Engineer: The target is a lipocalin-like protein from Anseongella ginsenosidimutans: MLKFLMIAFMVTVFTSQGQAQEKNWTGTWQYSAPSADYPYQNGKIIFSGEEKELKVVLETNGRKIEARNIKAAKNQVSFDLTIEGELIKVSLQVKDKKLTGTASYSGGEIALSGKRPA

The starting binder is a nanobody: EVQLVESGGGLVQAGGSLRLSCAASGSISSILMEGWYRQAPGKQRVVVASINSDGSITYSNSVKGRFTISRDNAKNTVYLQMNSLKPEDTAVYYCWLADDDIDFYWGQGTQVTVSS

Folding the sequences together gives this model.
């Protein structure tokens, strides 16, 4: 957590372990991936929990698919999904409350975008 | 509504170059992501190159070092410079755009054929 001292002027600030990490990806996103197979073209991606127990769930067409191998940073998150026996690697960037990235499978990559729910 | 029109496709010999253009028109809100897909005969449409709203660029491994994506914001036009073309690059190339409401738009496609 970054500490900002307003009371003691001229005090050298020792940055304790930097700023609190901004978690731009946390919460619920609506996503669109029009090149994905039905029914995975639209739905939600839900990020919950904390670093040691970060949970990512893809929710589409009444299905919930839990991700594995989750890696998160300030504005980036990646994870793996298993969909109908196939491994899908998802790599996402978050900026200005928008989500962009790709889902990679055996045939190549498809584009994915997302926004916060209304 | 947004309309996308591709141009620049054609027939070229292996080792040659082509430059594709994609002009966007209509009611264009903030662009979240845009780029190029291609679809080879009998295969699924897959990403070739993309530009995010922050300017970061991603290429598929099959085209890295040979293809360059760029954008001219004044013209609302995205380009794909394709160098060192291979027969495997033969496909219909589509430009695409995702707006900040995550609506996705496609062009009609332009054929690129690379002869050996």
């Amino acid at each position: 957590m970054l500490k900002f001292l307003m009371i003691a002027f001229m005090v050298t600030v020792f940055t304790s372990q930097g700023q609190a990490q901004e978690k731009n990806w946390t919460g619920t996103w609506q996503y669109s991936a029009p090149s994905a197979d039905y029914p995975y073209q639209n739905g939600k991606i839900i990020f919950s929990g904390e670093e040691k127990e970060l949970k990512v769930v893809l929710e589409t067409n009444g299905r919930k698919i839990e991700a594995r191998n989750i890696k998160a940073a300030k504005n980036q998150v990646s994870f793996d999904l298993t969909i109908e026996g196939e491994l899908i690697k998802v790599s996402l960037q978050v900026k200005d409350k928008k989500l962009t990235g790709t889902a990679s499978y055996s045939g190549g990559e498809i584009a994915l975008s997302g926004k916060r729910p209304a | 509504e947004v309309q996308l029109v591709e141009s620049g496709g054609g027939l070229v010999q292996a080792g040659g170059s082509l430059r594709l253009s994609c002009a966007a028109s209509g009611s264009i809100s903030s662009i979240l992501m845009e780029g190029w897909y291609r679809q080879a005969p009998g295969k699924q449409r897959v990403v070739v190159a993309s530009i995010n709203s922050d300017g970061s660029i991603t290429y598929s491994n099959s085209v890295k070092g040979r293809f360059t994506i760029s954008r001219d914001n004044a013209k609302n036009t995205v380009y794909l410079q394709m160098n060192s073309l291979k027969p495997e690059d033969t496909a219909v190339y589509y430009c695409w755009l995702a707006d900040d409401d995550i609506d996705f738009y496609w062009g009609q496609g332009t054929q690129v054929t690379v002869s050996s």

How does it sit, numbering each chain sequentially rather than by an antibody scheme?

Analyst: All structures and binding outcomes here are computed predictions, not measurements. The nanobody lies mostly across the target's strands. Its framework V47 pairs backbone to backbone with target E109 and rests against I110 and A111, while binder Q44 hydrogen-bonds to target Y105. CDR1 covers target K98 and T100, and CDR2 reaches Q93, K95 and T100. In CDR3, I102 lies over target Q30 to S32 and S113 to K115, W96 meets A111, and F104 meets P34.

Engineer: Does the A98→S mutant, in CDR3, bind more tightly than the starting design?

Analyst: Yes, it is predicted to bind more tightly. Alanine only grazes target S113, whereas serine adds a hydroxyl and hydrogen-bonds to it, a plausible source of the gain. Binder R45 also gains a hydrogen bond to target S35, and binder F104 a contact with L112. This mutant becomes the parent sequence, on which the next swap is made.

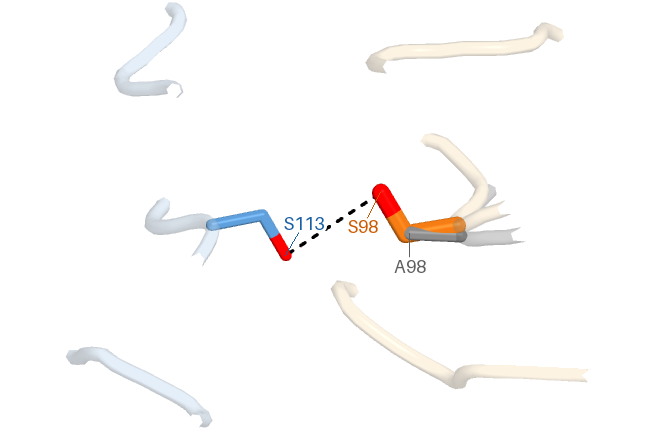
A98→S beside target S113, with the old side chain gray, the new one orange and target residues blue. The close-ups each come from a single predicted structure, whose polar contacts are dashed; only those that persist from model to model count as bonds in the text.

Engineer: Does F104→W, also in CDR3, gain or lose affinity?

Analyst: It gains predicted affinity. In the parent sequence, phenylalanine lies against target S32, P34, A111, L112 and S113. Tryptophan covers much the same patch and adds hydrogen bonds to S32 and S113. A broad ring with a polar NH probably suits this partly polar surface. Binder M33 loses contact with target G101, and binder D100 its salt bridge with K98, but the swap carries forward.

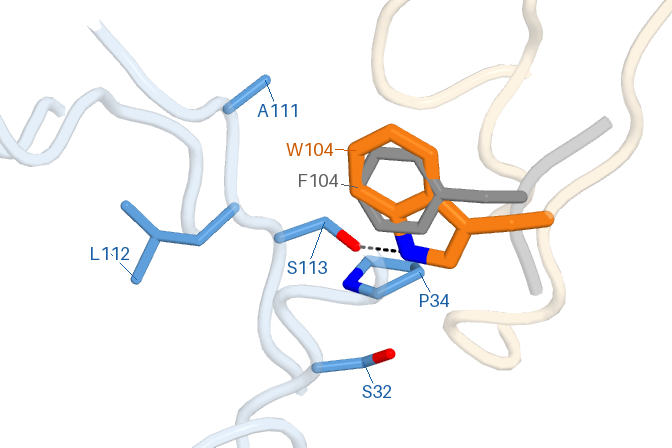
F104→W with target S32, P34, A111, L112 and S113.

Engineer: Should S56→N, in CDR2, count as a gain-of-binding mutant?

Analyst: Yes, it gains binding in the prediction. Serine in the parent sequence scarcely reaches target Q93, while the longer asparagine settles against it, which may explain the gain. There are apparent costs: binder N52 loses its hydrogen bond to Q93, and binder D54 comes near the likewise negative target D96. N56 joins S98 and W104 in the parent sequence.

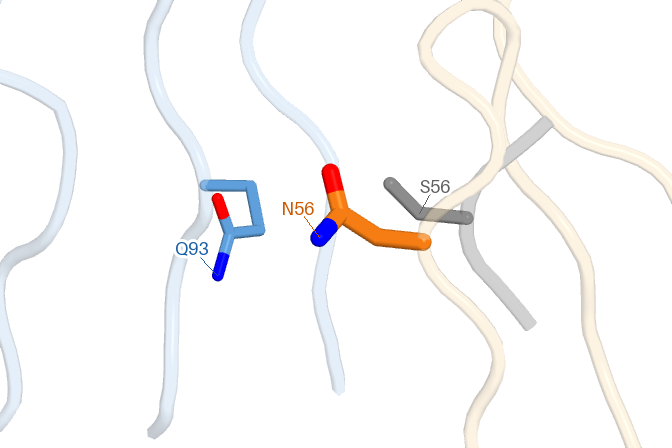
S56→N with target Q93.

Engineer: Does D101→N, in CDR3, sacrifice binding strength?

Analyst: No, predicted strength is preserved. Both residues only brush target K115, so the negative charge seems to contribute little here. The parent sequence keeps D101.

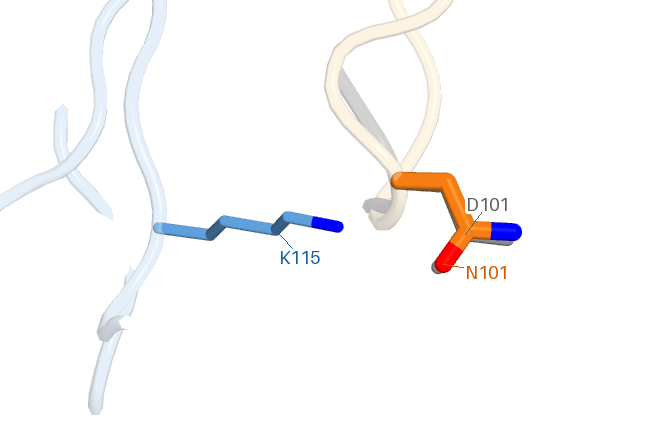
D101→N with target K115.

Engineer: Is N56→P bad news for binding?

Analyst: Yes, the prediction is bad news. Proline gives up the contact with target Q93 and finds no steady replacement. Binder D54 no longer sits close to target D96, but that relief apparently does not compensate. Proline's ring may also constrain the loop. N56 stays.

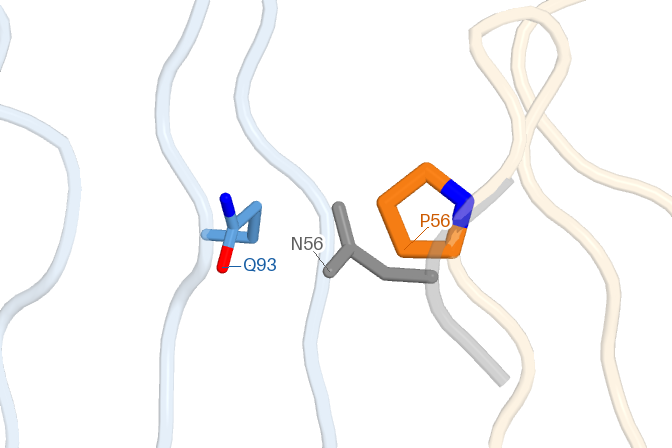
N56→P with target Q93.

Engineer: What is the verdict on I102→L in CDR3: tighter, looser or the same?

Analyst: About the same, as modelled. Leucine covers the same target residues as isoleucine, Q30 to S32 and S113 to K115, suggesting that similar nonpolar bulk suffices. Binder W104 loses its hydrogen bond to target S113 but leans on S32, and binder Y37 meets target S35. The swap is not kept.

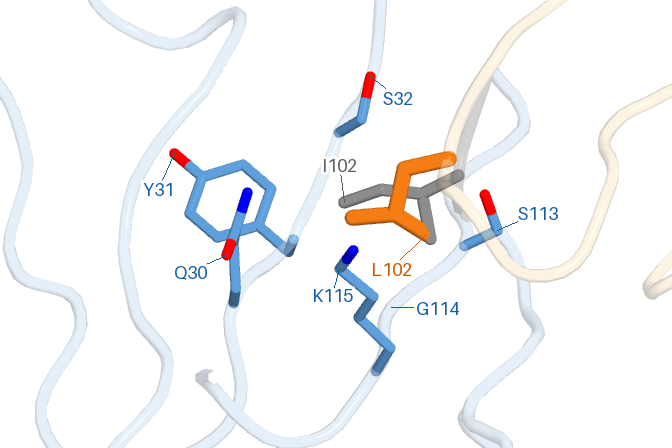
I102→L with target Q30, Y31, S32, S113, G114 and K115.

Engineer: Does I102→S bind more tightly than the parent sequence?

Analyst: No, it is predicted to bind far less tightly. Isoleucine spans both stretches of strand, whereas serine merely skims target S32, S113 and K115. The small polar side chain probably leaves this patch largely uncovered. I102 stays.

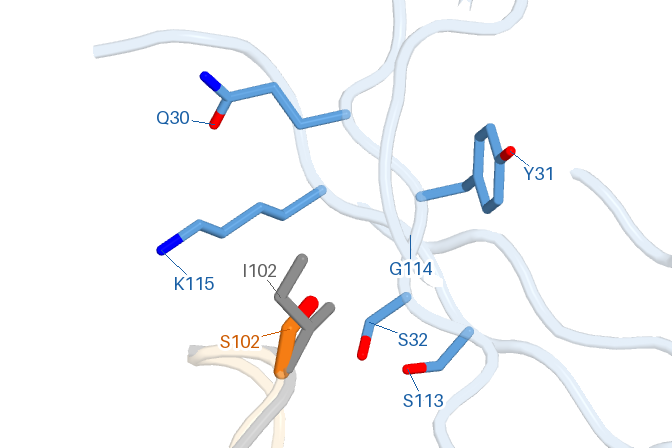
I102→S with target Q30, Y31, S32, S113, G114 and K115.

Engineer: Does W104→N gain or lose affinity?

Analyst: Neither; computed affinity is about conserved. Asparagine keeps the hydrogen bond to target S32 and the contact with P34, but lets go of A111, L112 and S113. New contacts elsewhere may compensate: binder L32 meets target S113, and binder Y37 and Q44 engage target S35. The parent sequence retains W104.

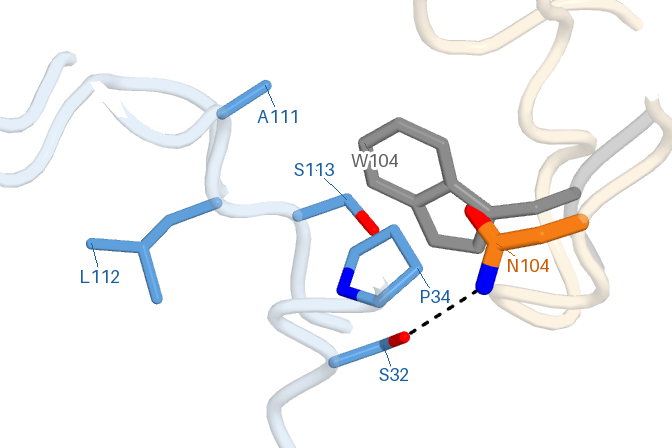
W104→N with target S32, P34, A111, L112 and S113.

Engineer: Is S30→Y, in the binder's CDR1, a gain-of-binding swap?

Analyst: No, the predicted effect is neutral. Serine has no lasting contact with the target, while tyrosine lies against target K98 and hydrogen-bonds to it. Binder Q44 also gains a hydrogen bond to target D37. The contacts don't explain why these additions bring no benefit, and the swap is left out.

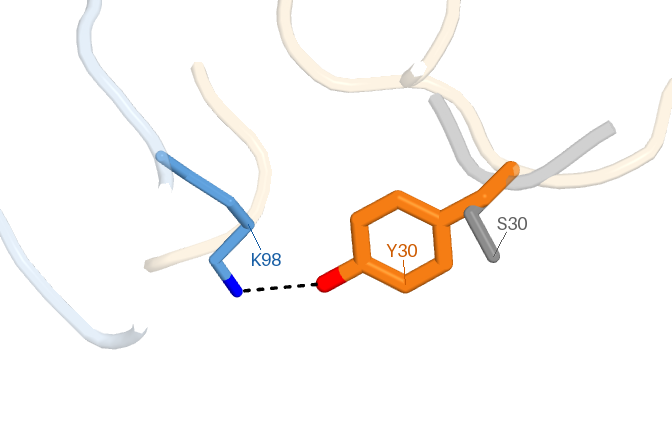
S30→Y with target K98.

Engineer: Does D101→S cost any binding strength?

Analyst: No, strength is expected to hold. Serine, like aspartate, makes only glancing contact with target K115. Together with the asparagine mutant, this suggests the position bears little load. The parent sequence is unchanged.

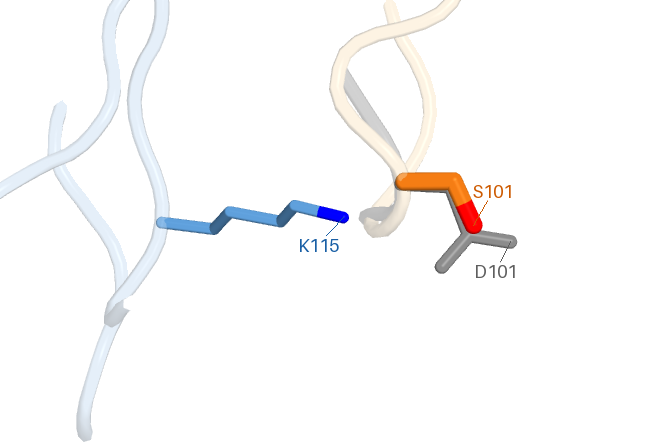
D101→S with target K115.

Engineer: Is I102→T bad news for the binder?

Analyst: Yes, predicted binding suffers, though less than with serine. Threonine still rests on target S113, G114 and K115 but loses Q30, Y31 and S32. It is branched like isoleucine yet shorter and more polar, so the series suggests that covering both stretches matters. I102 is retained.

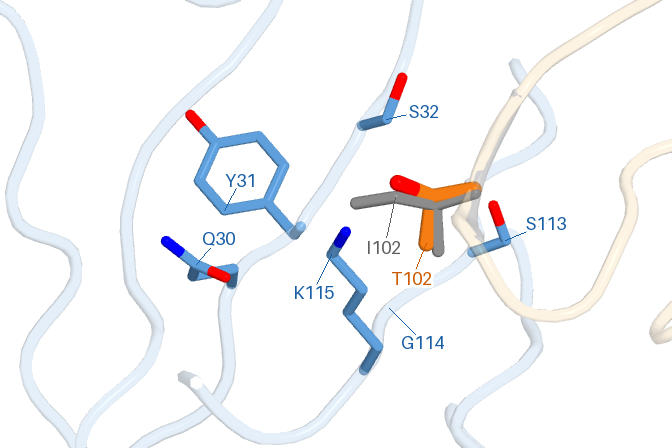
I102→T with target Q30, Y31, S32, S113, G114 and K115.

Engineer: And W104→Y: tighter, looser or the same?

Analyst: Looser, by prediction. Tyrosine hydrogen-bonds to the backbone of target S32 and S113 and still touches P34, but lacks tryptophan's contacts with A111 and L112. Binder W106 also leaves target P34, while binder L32 and Y37 gain contacts. Asparagine loses A111 and L112 without penalty, so that loss alone cannot explain the result. W104 stays.

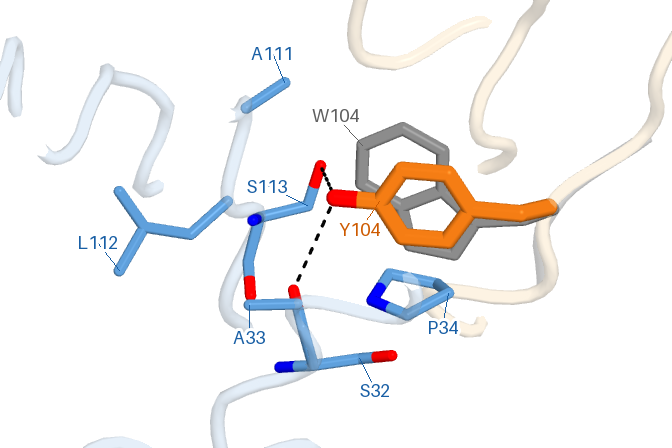
W104→Y with target S32, A33, P34, A111, L112 and S113.

Engineer: Does Y59→G, in CDR2, bind more tightly than the parent sequence?

Analyst: No, about as tightly in the model. Tyrosine only grazes target E109, and glycine makes no steady contact, so the ring appears to add little at the interface. The parent sequence keeps Y59.

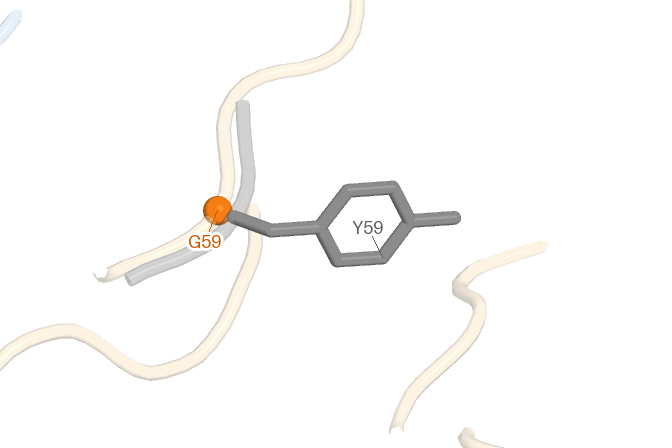
Y59→G, with no target residue close enough to be drawn.

Engineer: Does N56→Q gain or lose affinity?

Analyst: Neither; predicted affinity is conserved. Glutamine keeps asparagine's contact with target Q93 and adds a hydrogen bond to it, with no evident reward. Such a bond may simply replace one to water. N56 remains.

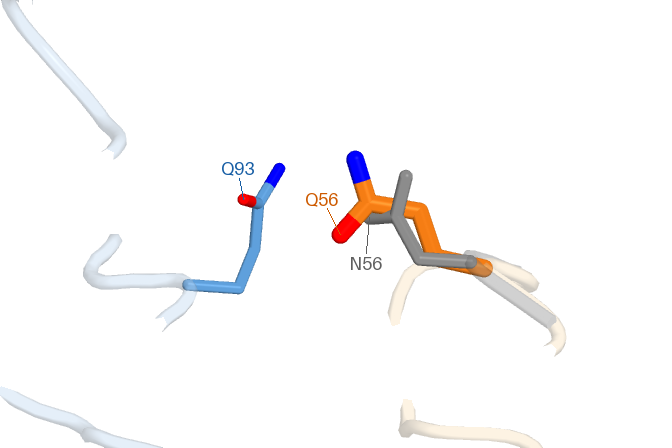
N56→Q with target Q93.

Engineer: Should N56→D be considered a gain-of-binding mutant?

Analyst: No, modelled binding is about unchanged. Aspartate has nearly the shape of asparagine and likewise sits against target Q93, so the added charge seems tolerated. It is not carried forward.

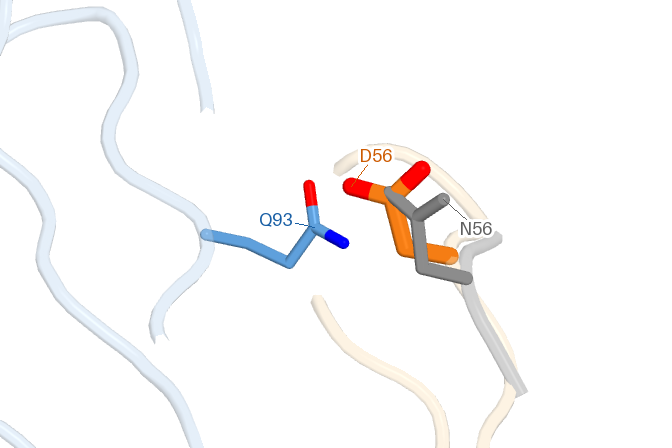
N56→D with target Q93.

Engineer: Does N56→E sacrifice binding strength?

Analyst: No, computed strength is preserved. Glutamate also maintains the contact with target Q93. Both amides and both acids fare alike, suggesting that reaching Q93 matters more than charge. The parent sequence stands.

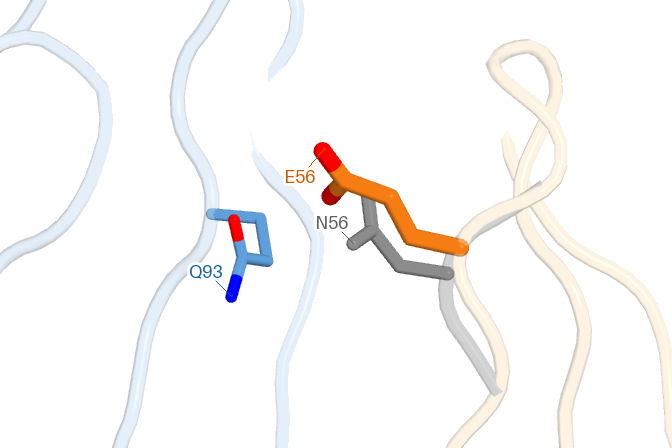
N56→E with target Q93.

Engineer: Which design comes out best overall?

Analyst: The mutant with A98→S + F104→W + S56→N, which is predicted to bind far better than the start and has a confidently modelled interface. Its sequence is: EVQLVESGGGLVQAGGSLRLSCAASGSISSILMEGWYRQAPGKQRVVVASINSDGNITYSNSVKGRFTISRDNAKNTVYLQMNSLKPEDTAVYYCWLSDDDIDWYWGQGTQVTVSS

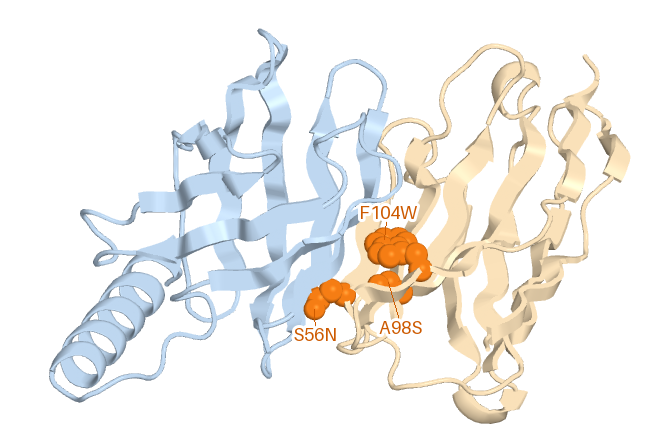
The whole final complex, with the target pale blue, the binder pale orange and the side chains that differ from the start as orange spheres.

Engineer: What does this target want from a binder?

Analyst: The predictions favor a CDR3 that covers the strands around target S32 and S113. Binder position 102 calls for a sizeable aliphatic side chain, isoleucine or leucine. Position 98 does better with a serine that hydrogen-bonds to target S113. At 104, tryptophan combines broad contact with hydrogen bonding, though asparagine does about as well. In CDR2, position 56 favors an amide or acid that reaches target Q93.

Framework V47 against target E109 to A111, binder W96 on A111, and binder M33 and N52 on T100 also persist in the interface, though no swap tests them. Binder positions 30, 59 and 101 tolerate the swaps tried without benefit, so an extra contact is no guarantee of a gain. The predictions argue against proline at 56, phenylalanine or tyrosine at 104, and small polar residues at 102, serine above all.